Q: What chemical problem does this site on the DUF2384 domain-containing protein pose for a minibinder?

A: It combines two kinds of surface. A strand offers backbone groups that need hydrogen-bond partners, while helices and loops present nonpolar side chains mixed with polar ones. One small fold has to complement both. All the structures and outcomes here are computed predictions, not laboratory measurements.

Q: The target sequence is: MKHIKRYHVQENALMIVEDPGAAYVAGSGYFDFIQLSRSGILKRALLNLSRQLSFSLSELAQVLHISERTLQRYSDDAKLSADTSERAILLSRLYQRGTAVFGDLENFKEWMRTPLPAFNYQLPISLLDTTFGFQLIQDELGRIEHGLFA

The starting binder, 72 residues long, is: MPRPGAVLLPDEFRRYLHQLKRAYRTQERIPLAVVGEPGPIASAIEAKYKALLDDADAQLDQVDRDEAAAAQ

The predicted pose of the binder on its target:
Amino acid sequence: MKHIKRYHVQENALMIVEDPGAAYVAGSGYFDFIQLSRSGILKRALLNLSRQLSFSLSELAQVLHISERTLQRYSDDAKLSADTSERAILLSRLYQRGTAVFGDLENFKEWMRTPLPAFNYQLPISLLDTTFGFQLIQDELGRIEHGLFA
Amino acid sequence: MPRPGAVLLPDEFRRYLHQLKRAYRTQERIPLAVVGEPGPIASAIEAKYKALLDDADAQLDQVDRDEAAAAQ
Repeated sequence: MKHIKRYHVQENALMIVEDPGAAYVAGSGYFDFIQLSRSGILKRALLNLSRQLSFSLSELAQVLHISERTLQRYSDDAKLSADTSERAILLSRLYQRGTAVFGDLENFKEWMRTPLPAFNYQLPISLLDTTFGFQLIQDELGRIEHGLFA
Repeated sequence: MPRPGAVLLPDEFRRYLHQLKRAYRTQERIPLAVVGEPGPIASAIEAKYKALLDDADAQLDQVDRDEAAAAQ
């Protein structure tokens, strides 16, 4: 009875996104993201991402800096522009990091849709129409991550 | 999800490992969605998450062996 083994939870088990040079996330390394942006992601890849992240078409259009009409005009196999593709990749990386910080994608999705004092009671998701908004959210994720230890 | 560095009993650690496997499966879908097609990038992502899932399964097996040993 007194010899029950104890086990330790691993450090950084979910922080795969925070290792930009690592071969094991080669599809998410900086060089691969640069090349993917330049060649353009497919519209169907974008739509798959939006379903995974629970984005409406209106929200997606705002993040990508295009109108809903423009987004709808792309065929499923069309490649998006470099700028649009880069914003989709940034969105993907933000949610990977948020999942790692929260330990669960659904919890992070809920947080992104919660009015927060840190953002003057705006929803974090509503800030993604600007690069400054992305940075504010990334900074807050950093505080959540490091506030557990500071 | 328990905090990194937490110390867990065997049943708690099994639950943690199952939660970790679910988190890996969820995490994997995000970059695969962006890649959008089969190829070397998608295969590299899949191989990495397969290795992580296999390691979690190996740890589950080790907990079972540890408990079997303690029962004797």

How do they meet?

A: A short binder strand pairs with the target's strand at Y7 and V9. The binder's first helix runs past target A13 and L14 to the target's helices, and its second helix reaches target I16, K5 and Y7. Each trial makes one change to the working design, the best binder so far, and is compared with it.

Q: What does I41Y do?

A: Binder I41, in the second helix, has no steady contact with the target. With tyrosine, predicted affinity is lower, and the change is dropped. The model cannot place this variant reliably, so contacts do not explain the loss.

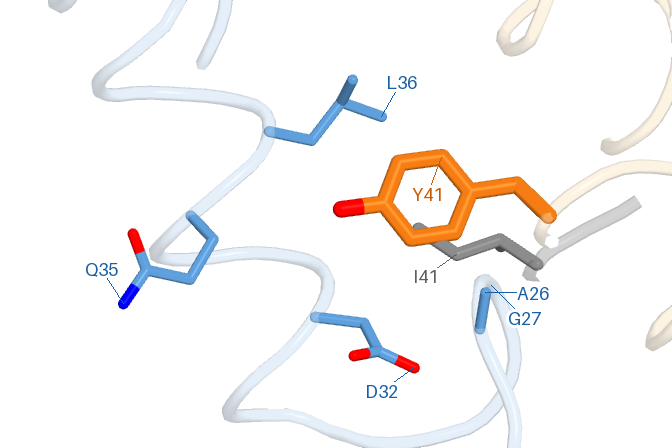
I41Y is shown with the old side chain in gray, the new one in orange and target residues, including D32, Q35 and L36, in blue. Each close-up shows one of several predicted models, with close polar atoms joined by dashes; a bond that most other predictions lack is treated as absent in the text.

Q: And L20F, in the first helix?

A: Binder L20 rests against target A13 and L14. The calculation strongly disfavors phenylalanine. No dependable bound structure emerges, but a rigid ring may be too bulky to sit against this target loop as leucine does.

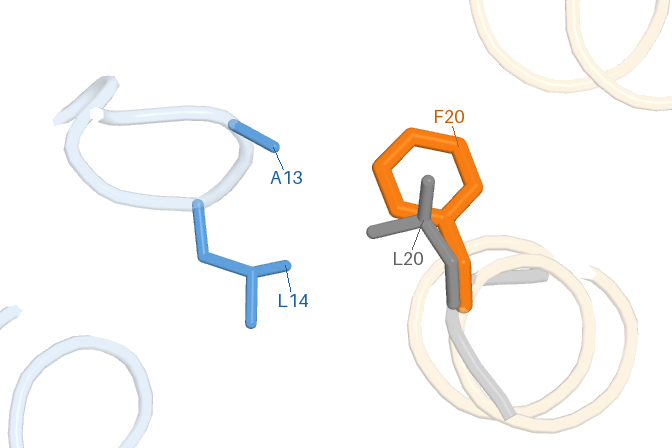
L20F is overlaid on the working design's pose beside target A13 and L14.

Q: What about E37D, which keeps the charge?

A: Binder E37, in the loop between the helices, only grazes target L42. The aspartate variant is less likely to bind, by the model. Its placement is uncertain. The shorter reach may matter, although so faint a contact explains little.

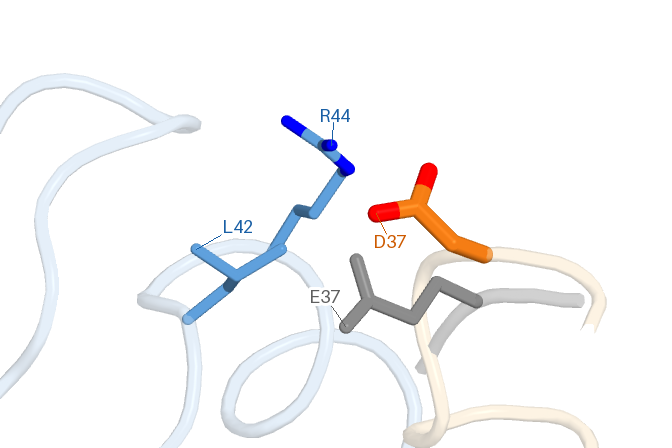
E37D is laid onto the working design's pose near target L42 and R44.

Q: How does I45H fare?

A: Binder I45 lies in the second helix and makes no lasting target contact. Histidine is predicted to impair binding severely. There is no trustworthy complex to inspect. Perhaps isoleucine supports the binder's own nonpolar packing, which a polar ring would disturb.

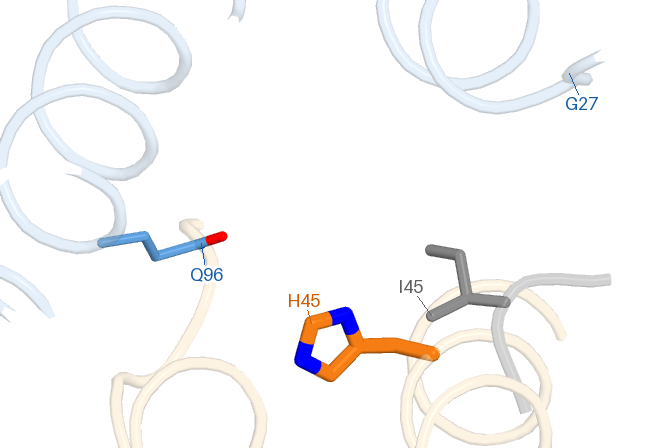
I45H appears with target G27 and Q96.

Q: What happens with F13L?

A: Binder F13, in the first helix, lies against target Y7. Leucine is disfavored by the calculation. The binding arrangement becomes unclear, and a plausible reason is that leucine, though still nonpolar, lacks the broad aromatic surface that suits a neighboring tyrosine.

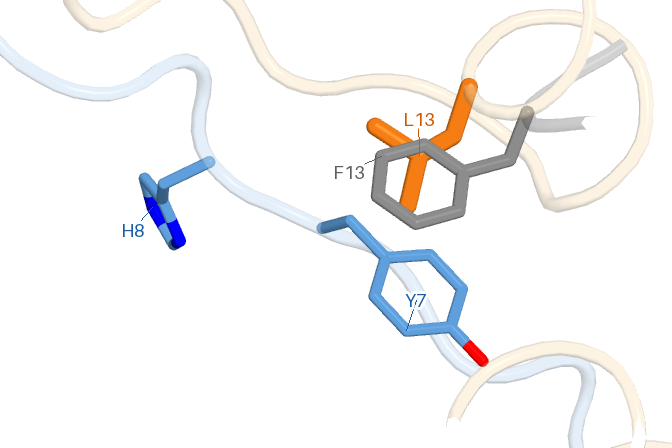
F13L is drawn beside target Y7 and H8.

Q: And I30T?

A: Binder I30, further along that helix, nestles among target L53, S92, Y95 and L105. Predicted affinity is far lower with threonine. The model settles on no convincing complex. Threonine is shorter and carries a hydroxyl, so it probably underfills this largely nonpolar patch while adding a group that is costly to bury.

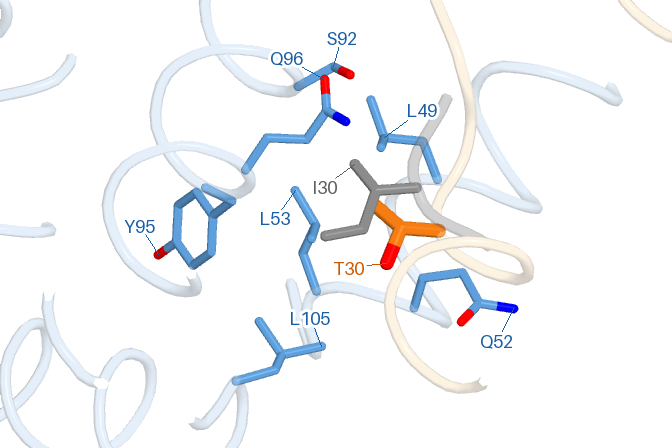
I30T is superimposed on the working design's pose among target L53, S92, Y95 and L105.

Q: What does A6F do in the binder's strand?

A: Binder A6 touches target V9 and shares a backbone hydrogen bond with it. The variant is much less likely to bind, by the model. Its contacts cannot be read with confidence, but a large ring could keep the two strands from approaching closely enough to pair.

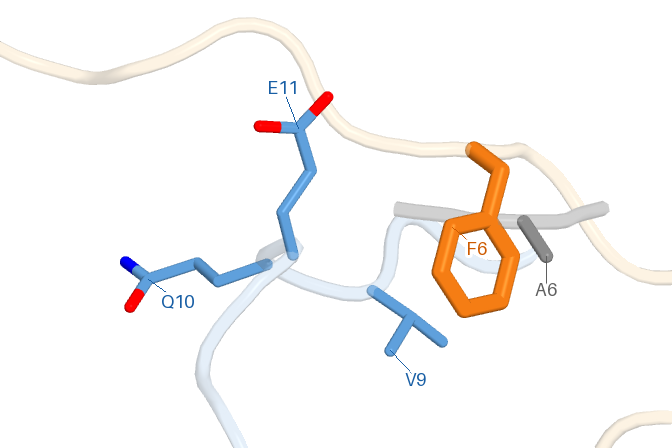
A6F is shown with target V9, Q10 and E11.

Q: How about A33Y?

A: Binder A33, late in the first helix, sits against target N48 and L49. Tyrosine is heavily disfavored by the calculation. No reliable placement results. The helices likely meet too closely here to admit so large a side chain.

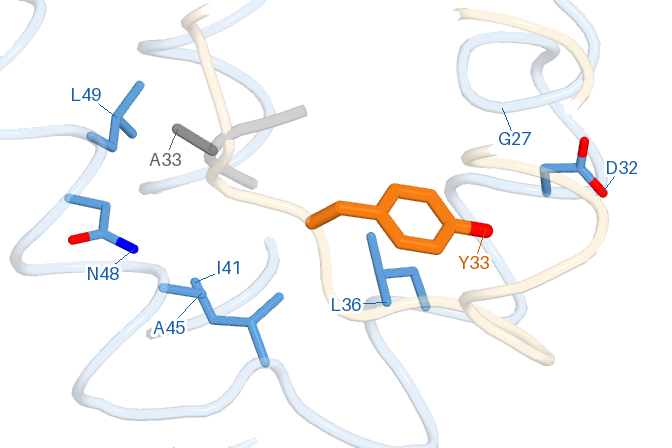
A33Y is overlaid on the working design's pose near target A45, N48 and L49.

Q: What comes of L9Q?

A: Binder L9, in the loop after the strand, leans on target R6. Predicted affinity is about the same, so the change is not kept. Glutamine touches target I4 instead, which suggests that this position can trade one neighbor for another at little cost.

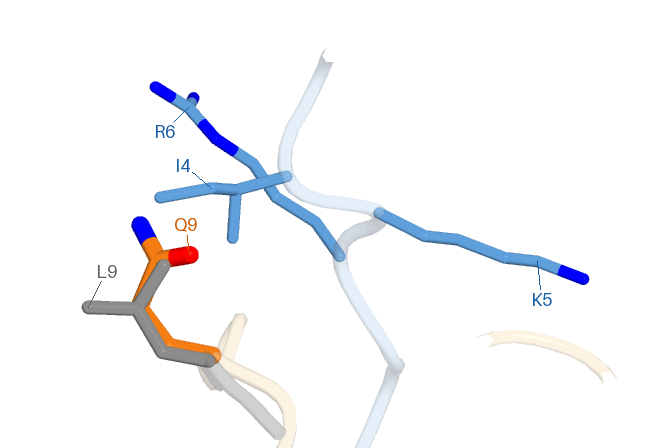
L9Q appears alongside target I4, K5 and R6.

Q: And D66E, in the second helix?

A: Binder D66 lies against target K5, forms a salt bridge with it and hydrogen-bonds to target Y7. The calculation has no real preference, and aspartate stays. Glutamate makes the same interactions, so the site seems to accommodate a carboxylate at either length.

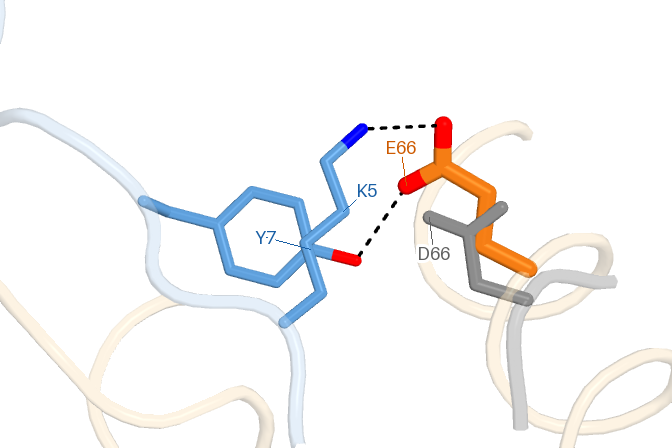
D66E is drawn with target K5 and Y7.

Q: What does I30V do?

A: Binder I30 is still in contact with target L53, S92, Y95 and L105. Valine is predicted to impair binding greatly. Like threonine, it yields no well-defined complex. Since valine is nonpolar, polarity alone cannot account for both results, and the shared problem is probably the loss of isoleucine's extra reach.

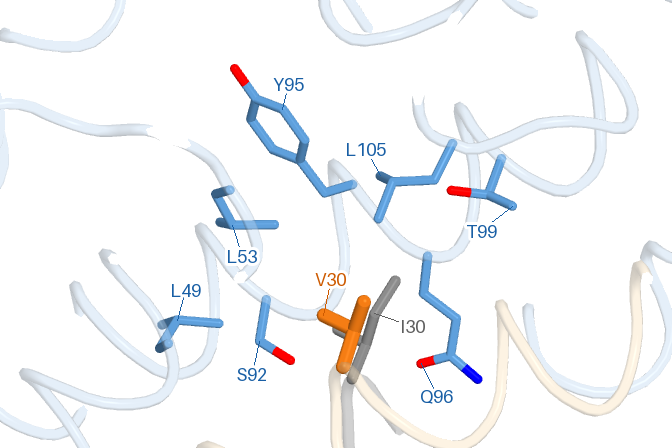
I30V is shown amid target L53, S92, Y95 and L105.

Q: How does Q62R compare?

A: Binder Q62, in the second helix, has no consistent target partner. The variant is about as likely to bind, by the model, and is set aside. Arginine touches target Y7, as binder D66 now does too, but it also comes near the positive charge of target K5. Added packing and repulsion may cancel.

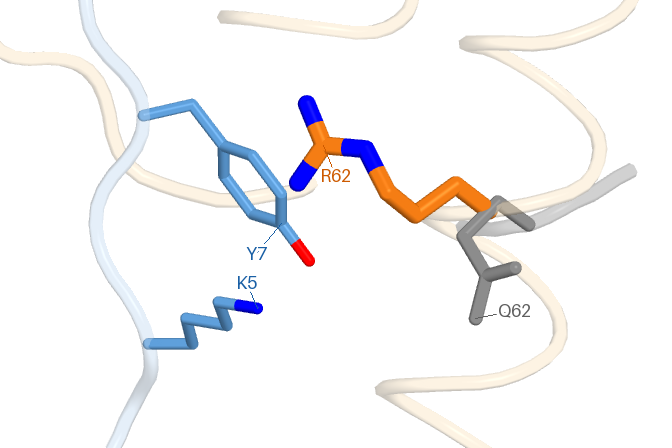
Q62R appears beside target K5 and Y7.

Q: What about P31S?

A: Binder P31 sits within the first helix, against target Q96. Serine is predicted to improve binding, and this variant becomes the working design. S31 only brushes target F33 and Q96. Elsewhere, binder M1 gains contact with target L14, and binder A33 loses contact with target L49. The benefit may come from the backbone: proline lacks the amide hydrogen used in helical hydrogen bonds, and serine restores it.

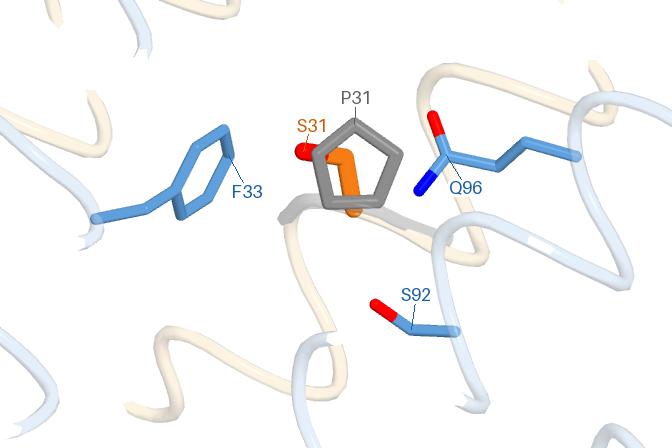
P31S is drawn with target F33, S92 and Q96.

Q: And P2T, on that background?

A: Binder P2, in the opening loop, touches target V9. Predicted affinity is essentially unchanged, so proline remains. Threonine keeps that contact, while binder V7 meets target H8 and binder E37 forms a salt bridge with target K79. These additions bring no clear benefit, so more contacts need not mean a better design.

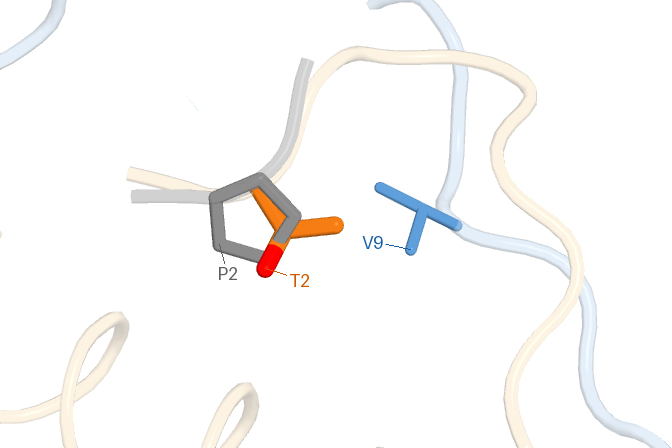
P2T is shown next to target V9.

Q: What happens with A23V?

A: Binder A23, midway along the first helix, contacts target L14. Valine is strongly favored by the calculation and joins S31 in the working design. V23 lies against target T99, A100 and G103, and binder E37 gains the salt bridge to target K79. Binder L20 and Y24 give up their packing against target L14, and Y24 also its packing against target A13. Valine's extra methyl groups probably fill space against the target helix, and the wider shifts suggest that the binder seats itself differently.

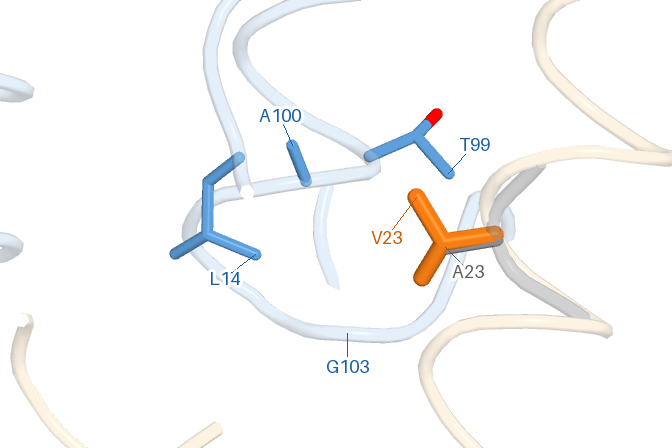
A23V appears with target L14, T99, A100 and G103.

Q: How does L8Q fare?

A: Binder L8, in the strand, makes a backbone hydrogen bond with target Y7 and touches target V9. The calculation rates the two designs about equally, and leucine stays. Glutamine preserves both interactions, which fits a position that contributes mainly through its backbone.

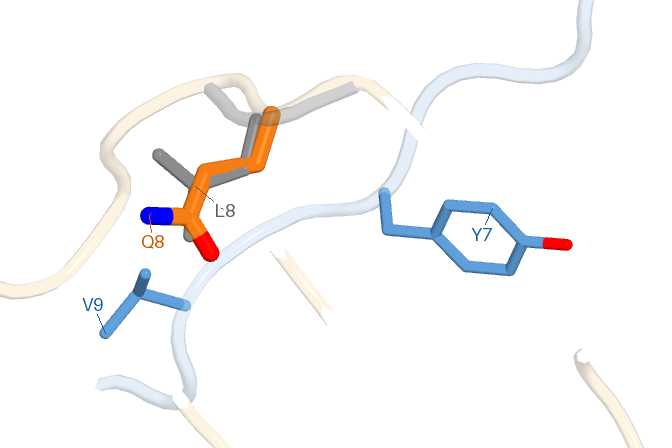
L8Q is drawn beside target Y7 and V9.

Q: And L9Y?

A: In the present working design, binder L9 only skims target I4, K5, R6 and Y7. Tyrosine leaves predicted affinity much as it is and is not adopted. Its ring rests on target I4 and R6, while binder M1 loses contact with target L14. With glutamine also tolerated, this loop position appears undemanding.

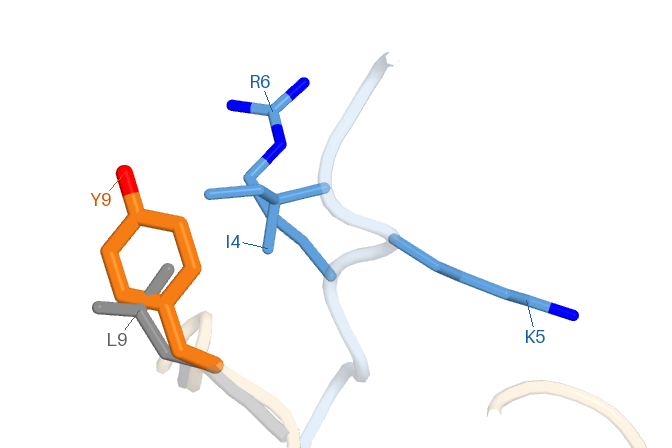
L9Y is shown with target I4, K5 and R6.

Q: What does Q27R do?

A: Binder Q27, in the first helix, now lies against target Q96 and hydrogen-bonds to its backbone. Predicted affinity is lower with arginine, so glutamine is retained. R27 still touches target Q96 but bonds to the backbone of target L14 instead. Binder S31 gains a hydrogen bond to target Q96, and binder P4 loses contact with target E145. The longer, charged side chain may fit this space less well, despite finding another partner.

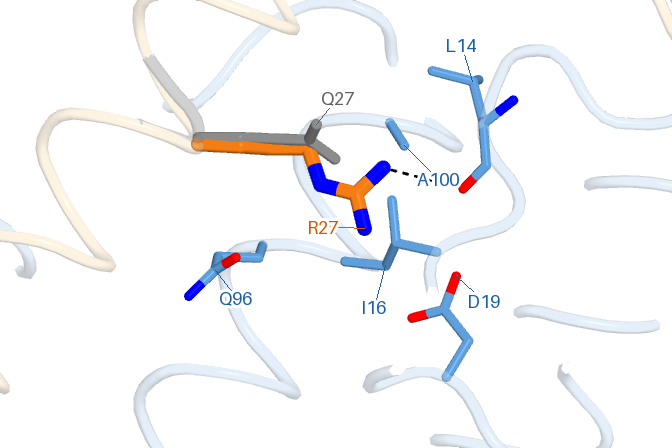
Q27R appears among target L14, Q96 and A100.

Q: How about R3T?

A: Binder R3, in the opening loop, rests on target H146. The variant is about equally likely to bind, by the model, and is not carried forward. Threonine also touches target H146, and binder L9 picks up contact with target R6. Arginine's length and charge seem dispensable here.

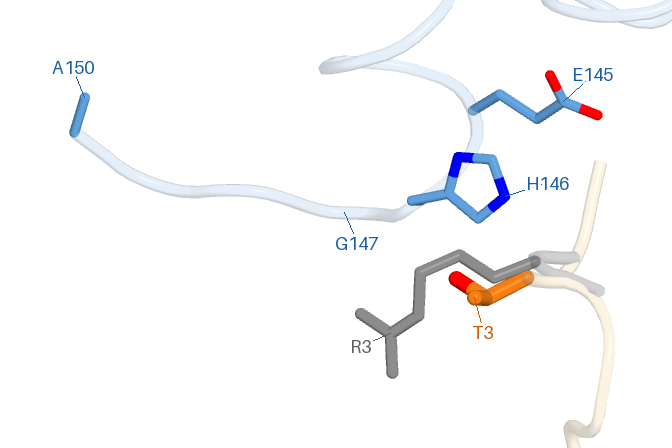
R3T is drawn near target E145, H146 and G147.

Q: Which design ranks highest overall?

A: The one carrying P31S and A23V. Its predicted affinity is far higher than that of the starting binder, and its interface is modelled with confidence.

Its sequence is: MPRPGAVLLPDEFRRYLHQLKRVYRTQERISLAVVGEPGPIASAIEAKYKALLDDADAQLDQVDRDEAAAAQ

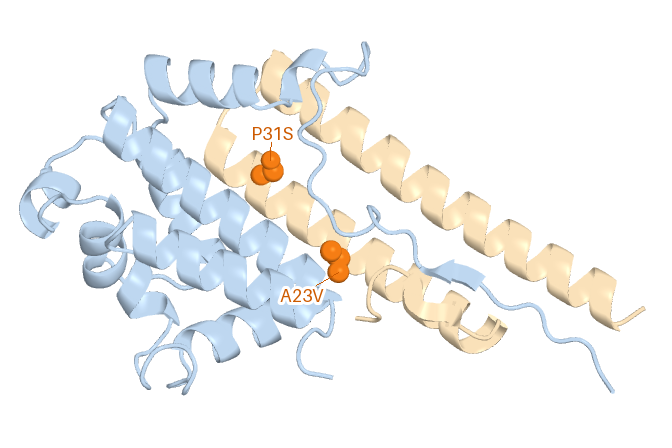
The whole final complex shows the target in pale blue and the binder in pale orange, with the side chains changed by A23V and P31S as orange spheres.

Q: What does this target want from a binder?

A: The predictions favor closely sized nonpolar side chains on the binder's first helix. Position 30 calls for isoleucine, reaching target L53, S92, Q96 and L105, and position 23 does much better with valine than alanine, facing target T99, A100 and G103. Serine is preferred to proline at 31, probably for the helix's sake, and glutamine to arginine at 27, where it bonds to the target's backbone.

At the target's strand, the favored design pairs backbones through binder G5, A6 and L8. It sets the aromatic binder F13 against target Y7 and an acidic side chain at binder position 66 beside target K5. Binder positions 2, 3, 8, 9 and 62 tolerate the replacements tried, without clear gain.

The calculation argues against aromatic rings at binder positions 6, 20 and 33, and against shorter side chains at 30 and 37. It also favors keeping binder I41 and I45, so a residue with no steady target contact at the start is not necessarily free to change.